Q: The target is fungal H/ACA ribonucleoprotein complex subunit 2: MAKEKKSKSVETSEEVEVHPDAISPIAKPMAEKKLSKKLLKVVKKASKKKHVKRGVKEVVKGLRKGEKGLVVFAGNVSPMDVMCEDASVPYCFVQSKEELGTAASTKRPTSVVMIVPGGKTGKDDLEDYKEVYDECFKTVKGLEIEA

The starting minibinder is: QLIEIIERRIYRIIMRLFLEFTYNYVRQLRKQYGIDDDDDDDDDDDVYTDYMYYYYEDDGGDDDDSEYAREVRNYFYYMHNIFMNIYYILVRLL

The two are predicted to dock like this:
């Protein structure tokens, strides 16, 4: 069977906004406009230095190898949020797959990106985005539901 | 606040069970299709990434229409929905 309706494609379906929320604990926390802009800015800058993993496969591999950073979702990616929690990697949702993809240097809609500050080695230059990244990281950690 | 914490814990438990069932199913499916498990260190492929890849990402890099890929996508689609429905039922009891 094909995905339910293109799976993550919402196409203005009955589920109003992307997630009619009351039924979706999986789209939390959702970034407000200000935080979303900061997140996309960090993704863009980190992507230029190739400090970003994009797509489910790369991100899941990184989490399983113990890489740390900040994950940004744009869409229904359950249960990757639980994988992030198990790996103690903070995560947050933004609303547009297209904007996330553009920030990650691709023309395709993208449902998940992981910022790995400093790259694979953790030692690459991250000066361009470190300050905003640290702000985003701290803000996202403060949005966690479970203590 | 307390209710939200409980709902999140139930969600985590349900999704962890789903992941365990999916792992076992995909592992068996890989054997059926001749995909060796001792590929564990080559290409960094993992049973977990197979089903997540086929369900969540069009930009995963391949337009795999193989029978294997369809079975993984179908399993994830239907089984994830079942586990989410169980979650929603449990939450309504709160």
């Amino acid at each position: 069977m094909a995905k339910e309706k293109k799976s993550k494609s919402v196409e203005t379906s009955e589920e109003v906004e992307v997630h009619p929320d009351a039924i979706s604990p999986i789209a939390k926390p959702m970034a407000e406009k200000k935080l979303s802009k900061k997140l996309l800015k960090v993704v863009k800058k980190a992507s230029k230095k190739k400090h970003v993993k994009r797509g489910v496969k790369e991100v899941v591999k990184g989490l399983r190898k113990g890489e740390k950073g900040l994950v940004v979702f744009a869409g229904n990616v359950s249960p990757m949020d639980v994988m992030c929690e198990d790996a103690s990697v903070p995560y947050c949702f933004v609303q547009s797959k297209e904007e996330l993809g553009t920030a990650a240097s691709t023309k395709r809609p993208t449902s998940v990106v992981m910022i790995v500050p400093g790259g694979k080695t953790g030692k690459d230059d991250l000066e361009d985005y470190k300050e905003v990244y640290d702000e985003c990281f701290k803000t996202v950690k403060g949005l966690e539901i479970e203590a | 606040q307390l209710i939200e914490i409980i709902e999140r814990r139930i969600y985590r438990i349900i999704m962890r069970l789903f992941l365990e069932f999916t792992y076992n199913y995909v592992r068996q499916l890989r054997k059926q299709y001749g995909i060796d498990d001792d590929d564990d260190d080559d290409d960094d492929d993992d049973v977990y990434t197979d089903y997540m890849y086929y369900y969540y990402e069009d930009d995963g890099g391949d337009d795999d229409d193989s029978e294997y890929a369809r079975e993984v996508r179908n399993y994830f689609y239907y089984m994830h929905n079942i586990f989410m429905n169980i979650y929603y039922i449990l939450v309504r009891l709160l």

A: All structures and binding outcomes here are computed predictions, not measurements.

Q: In the model, do the binder substitutions D58S and Y88F together tighten or loosen the complex?

A: Neither; the modelled complex is about as tight. Loop position 58 has no steady target contact with either residue. In helix 3, Y88 only grazes the target's S24 and P25, while F88 packs against V16 and P25. The binder's H80 loses its packing on target S78. The starting design remains the running best.

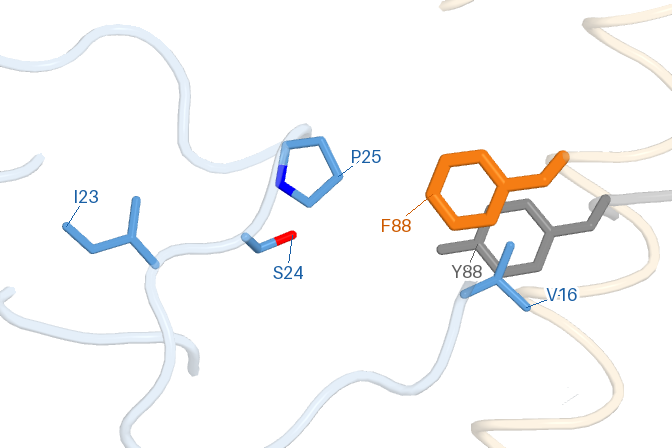
Y88F near target V16, S24 and P25, with the old side chain gray, the new one orange and target residues blue. Throughout, dashed lines are the polar contacts of just the one model drawn; the text counts only contacts that most of the models share.

Q: Imagine a variant that differs from the running best only by D44E. How would its affinity compare?

A: Predicted affinity is roughly unchanged. In helix 2, D44 has no lasting contact, whereas the longer glutamate reaches a salt bridge with target R64. Exposed charge pairs often add little because water competes for them, which may apply here. The substitution is not kept.

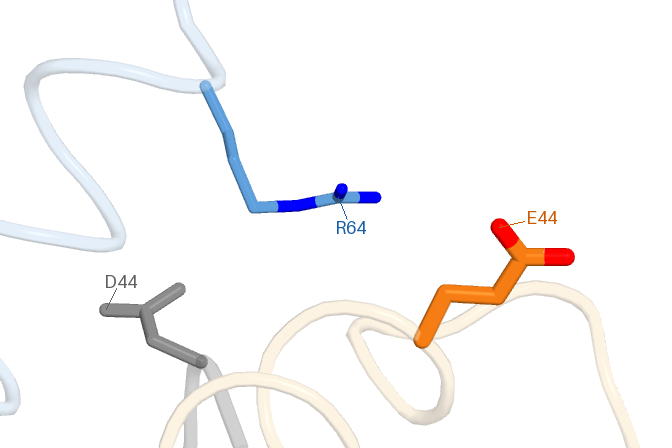
D44E near target R64, with the old binder laid onto the new pose.

Q: Do F18L and M84Q together make the association less stable?

A: Yes, it is predicted to be less stable. In helix 1, F18 rests on target P79, a contact the smaller leucine loses. In helix 3, M84 brushes target I26 and S78, while glutamine makes no steady contact. Reduced nonpolar packing is a plausible cause, but neither substitution can be blamed individually. Both are dropped.

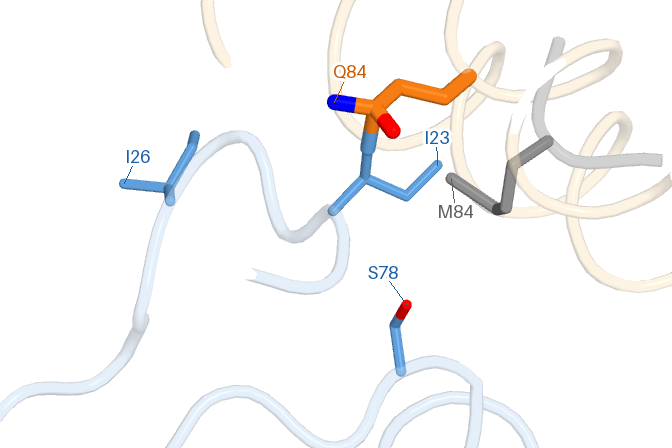
M84Q near target I23, I26 and S78.

Q: Does L19M tighten or loosen the modelled complex?

A: It tightens the modelled complex. L19, in helix 1, packs against target P79 and M83; methionine keeps these and adds V82. Its longer, flexible side chain probably fits this hydrophobic patch better. Elsewhere, binder R8 gains packing on target I145, and binder Y56 a hydrogen bond to N76. This variant becomes the running best.

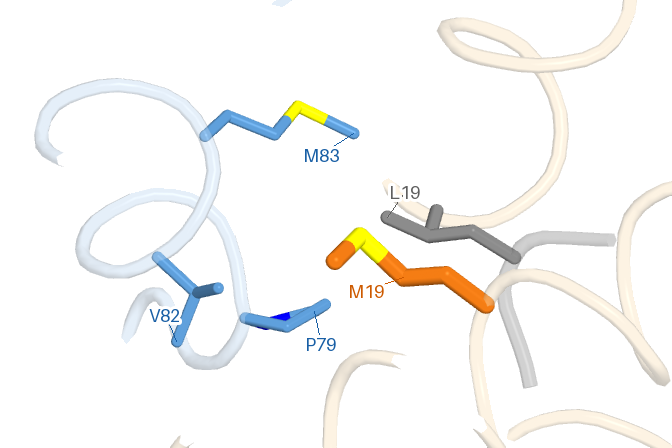
L19M beside target P79, V82 and M83.

Q: How would affinity compare with I35L and T49V added to the running best?

A: Predicted affinity is higher. Loop position 35 stays out of steady contact. In helix 2, V49 meets the same target residues as threonine: K57, V60 and K61. Replacing a hydroxyl with a methyl may suit V60 and the lysines' hydrocarbon stems, and binder M52 now also reaches V60. Some contacts disappear, including binder D46's salt bridge to K61. The credit cannot be divided, and both substitutions join L19M in the running best.

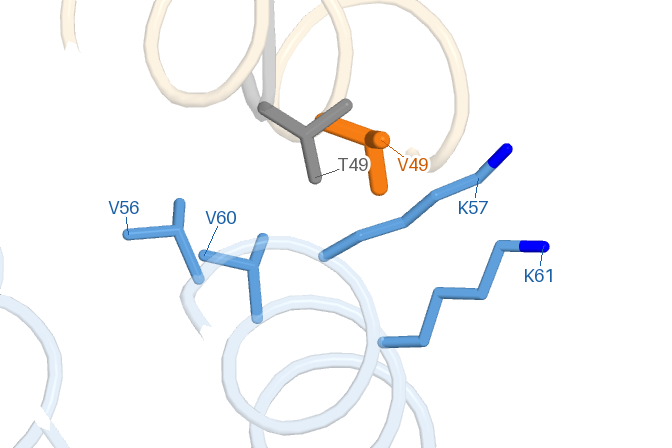
T49V beside target K57, V60 and K61.

Q: Does Y87F make the association less stable?

A: No, predicted stability is about the same. Either ring at this helix 3 position packs against target P25, so the hydroxyl appears dispensable. The running best keeps its tyrosine.

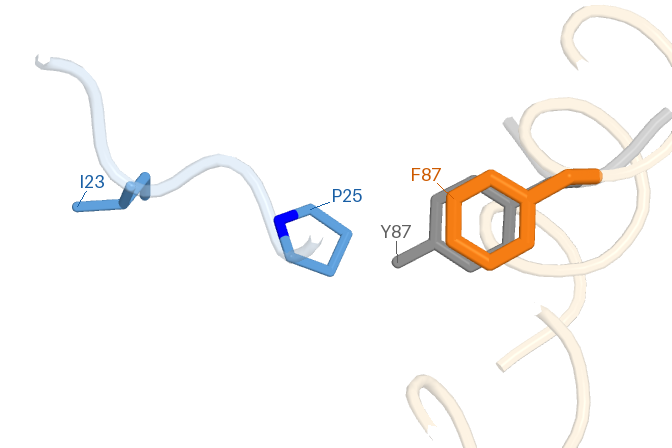
Y87F near target I23 and P25.

Q: What does M19L do to the modelled complex?

A: It loosens it greatly. Restored to helix 1, leucine touches only target P79, giving up V82 and M83, and binder Y51 also loses M83. In the starting design leucine did reach M83, which may explain why this loss exceeds the earlier gain. M19 stays.

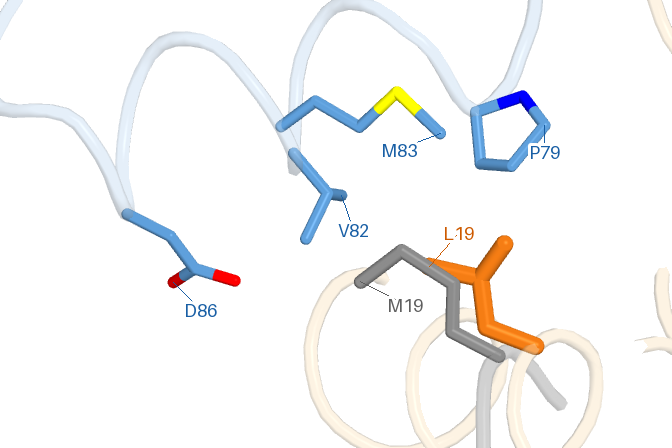
M19L near target P79, V82 and M83.

Q: Imagine the running best with F76I and Y88T, both in helix 3. How would its affinity compare?

A: Predicted affinity is lower. Isoleucine loses F76's packing on target P79, while T88 trades glancing contacts with target I23 and P25 for packing on V18. The pose shifts, and binder M19 and Y51 lose target M83. Poorer coverage of that hydrophobic patch may be responsible, though this variant cannot separate the substitutions. Neither is kept.

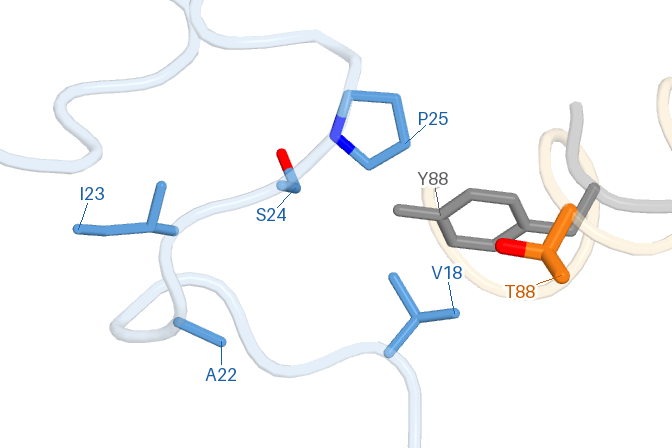
Y88T near target V18, I23 and P25.

Q: Does E57G make the association less stable?

A: No, modelled stability hardly changes. E57, in helix 2, packs against target G55 and V56 and hydrogen-bonds to the V56 backbone; glycine does neither. Those contacts may be worth little, or new ones from binder R8, R9 and R12 to target A147 may compensate. The running best is unchanged.

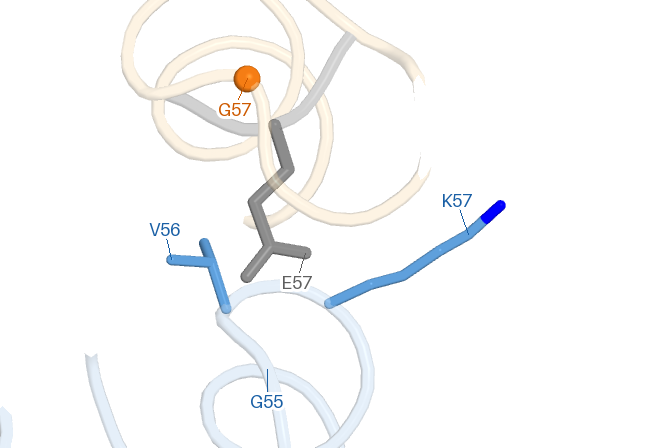
E57G near target G55, V56 and K57.

Q: Does N81T tighten or loosen the complex?

A: Neither, according to the model. This helix 3 position makes no steady target contact as asparagine or threonine. Binder R12 loses its salt bridge to target E146, as it does with E57G, suggesting that the bridge matters little. N81 stays.

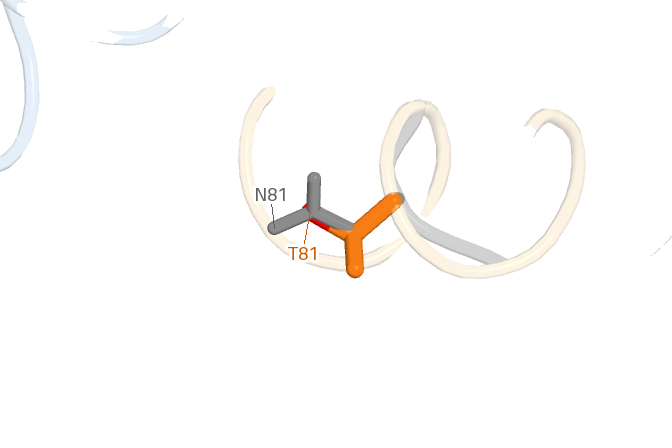
N81T, with no target residue close enough to be drawn.

Q: How would affinity compare for a variant carrying Y11S?

A: Predicted affinity is far lower. Y11, in helix 1, packs against target I26, D81 and V82 and hydrogen-bonds to S78 and D81. Serine retains none of this, presumably because its hydroxyl sits on too short a side chain. Binder R8 also loses its salt bridge to D81, although R12 gains one. The variant is set aside.

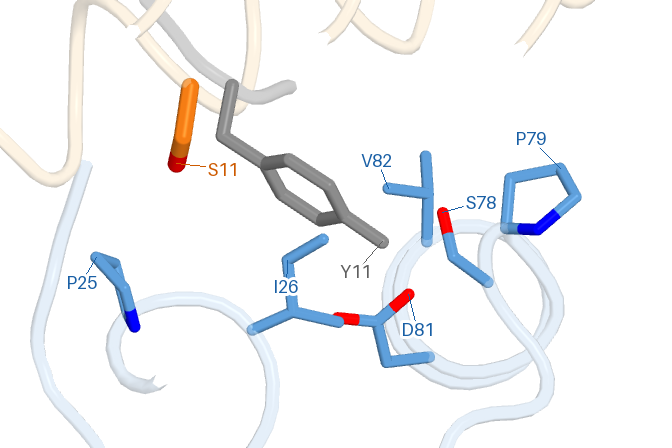
Y11S near target I26, S78, D81 and V82.

Q: Does Y11F make the association less stable?

A: Yes, far less stable in the prediction. The ring still packs against target I26 and V82, but the hydrogen bonds to S78 and D81 vanish, along with the packing on D81. Since only the hydroxyl is removed, it appears crucial, perhaps because those polar groups are otherwise covered without a partner. Y11 stays.

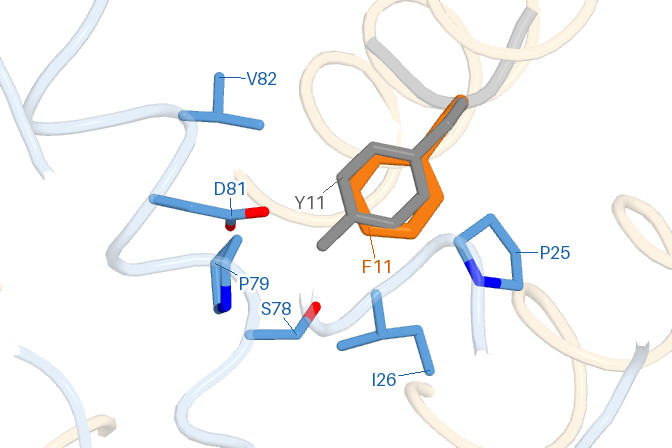
Y11F near target I26, S78, D81 and V82.

Q: Does Y11V tighten or loosen the modelled complex?

A: It loosens the modelled complex sharply. Valine touches only target I26, the pose shifts, and binder R8 loses its salt bridges to target D81 and E85. A short hydrophobic group seemingly replaces neither the ring nor the hydroxyl, and it is not kept.

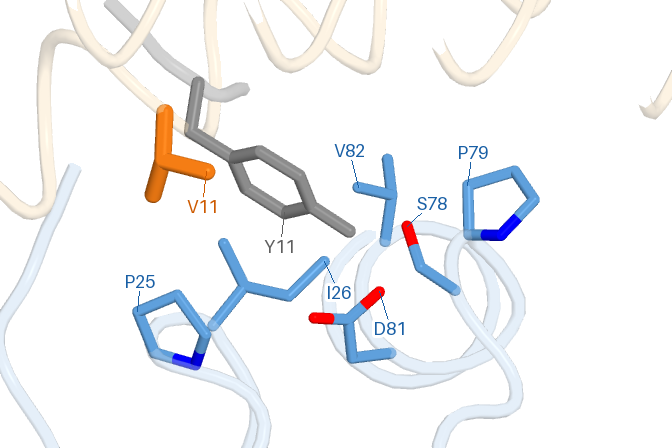
Y11V near target I26, S78, D81 and V82.

Q: Imagine Y51I and M52E together in helix 2. How would affinity compare with the running best?

A: Predicted affinity is much lower. Y51 packs against target M83, whereas isoleucine only skims V56 and M83. M52 nestles among target V56, V60, V77, P79, M80 and M83; glutamate contacts just V56 and K57, and the pose shifts. Burying a charge in so nonpolar a site is probably costly, but Y51I may contribute too. Both are dropped.

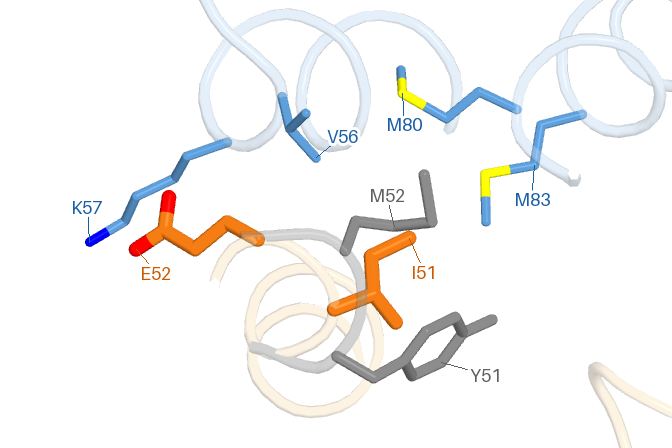
M52E and Y51I near target V56, K57, M80 and M83, with the old binder laid onto the new pose.

Q: Do E4M and Y11E, both in helix 1, make the association less stable?

A: Yes, predicted stability falls steeply. M4 loses E4's salt bridge to target K28 and hardly touches it. E11 gives up the tyrosine's contacts and puts a negative charge near target D81, and the pose shifts. Repulsion and the missing tyrosine are likely causes, given the other position 11 variants, but E4M's share is unknown. Neither is carried forward.

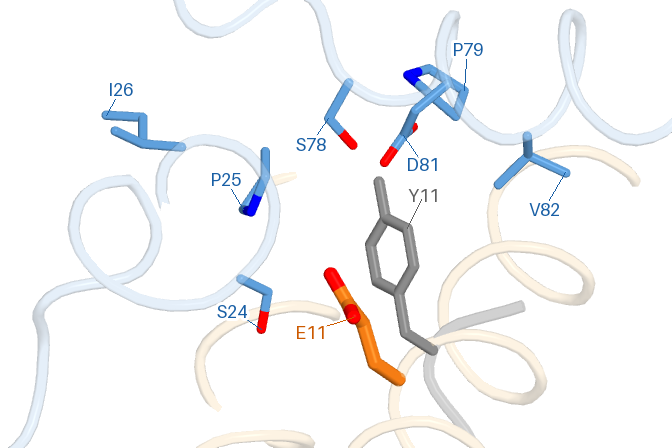
Y11E near target I26, S78, D81 and V82.

Q: What does F76S do to the modelled complex?

A: It loosens it. The small, polar serine in helix 3 loses the ring's contact with target P79, and binder M19 and Y51 again lose target M83. The same losses accompany F76I with Y88T, suggesting that F76 helps seat the binder over this patch. F76 stays.

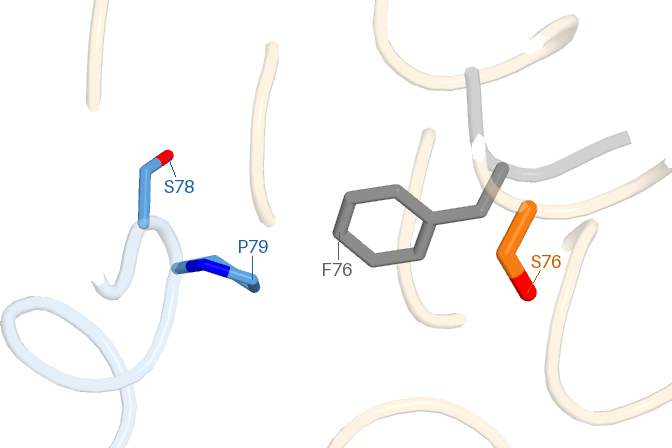
F76S near target S78 and P79.

Q: Which design is best overall?

A: The one carrying L19M, I35L and T49V, predicted to bind far better than the start: QLIEIIERRIYRIIMRLFMEFTYNYVRQLRKQYGLDDDDDDDDDDDVYVDYMYYYYEDDGGDDDDSEYAREVRNYFYYMHNIFMNIYYILVRLL

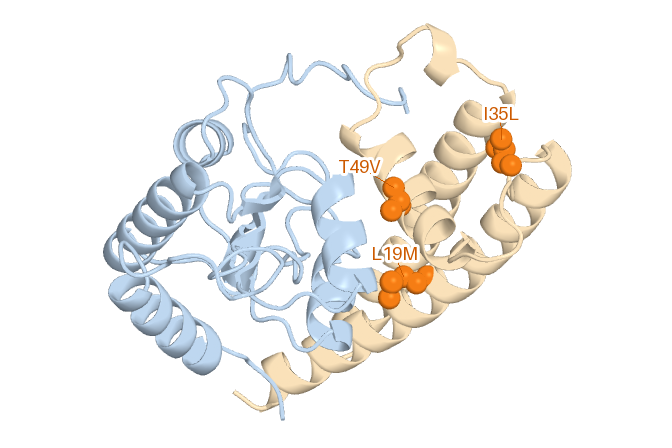
The final complex, with the target pale blue, the binder pale orange and side chains that differ from the start as orange spheres.

Q: What does this target want from a binder?

A: The predictions favor tyrosine at binder position 11, with its ring against target I26 and V82 and its hydroxyl reaching S78 and D81. Around target P79, V82 and M83, they favor methionine over leucine at 19 and an aromatic ring at 76. Binder F18, Y51, M52 and V49 extend this nonpolar surface toward target V60, though their support comes only from paired substitutions. Binder R8, R12 and R16 complement the acidic D81, E85 and D86 in the model, but are not themselves varied.

The tested changes at binder positions 44, 57, 81 and 87 make little predicted difference, so an added salt bridge need not help. The predictions argue against removing Y11's hydroxyl or shrinking the side chains over P79, and probably against placing negative charge beside D81 or in the hydrophobic site that holds binder M52.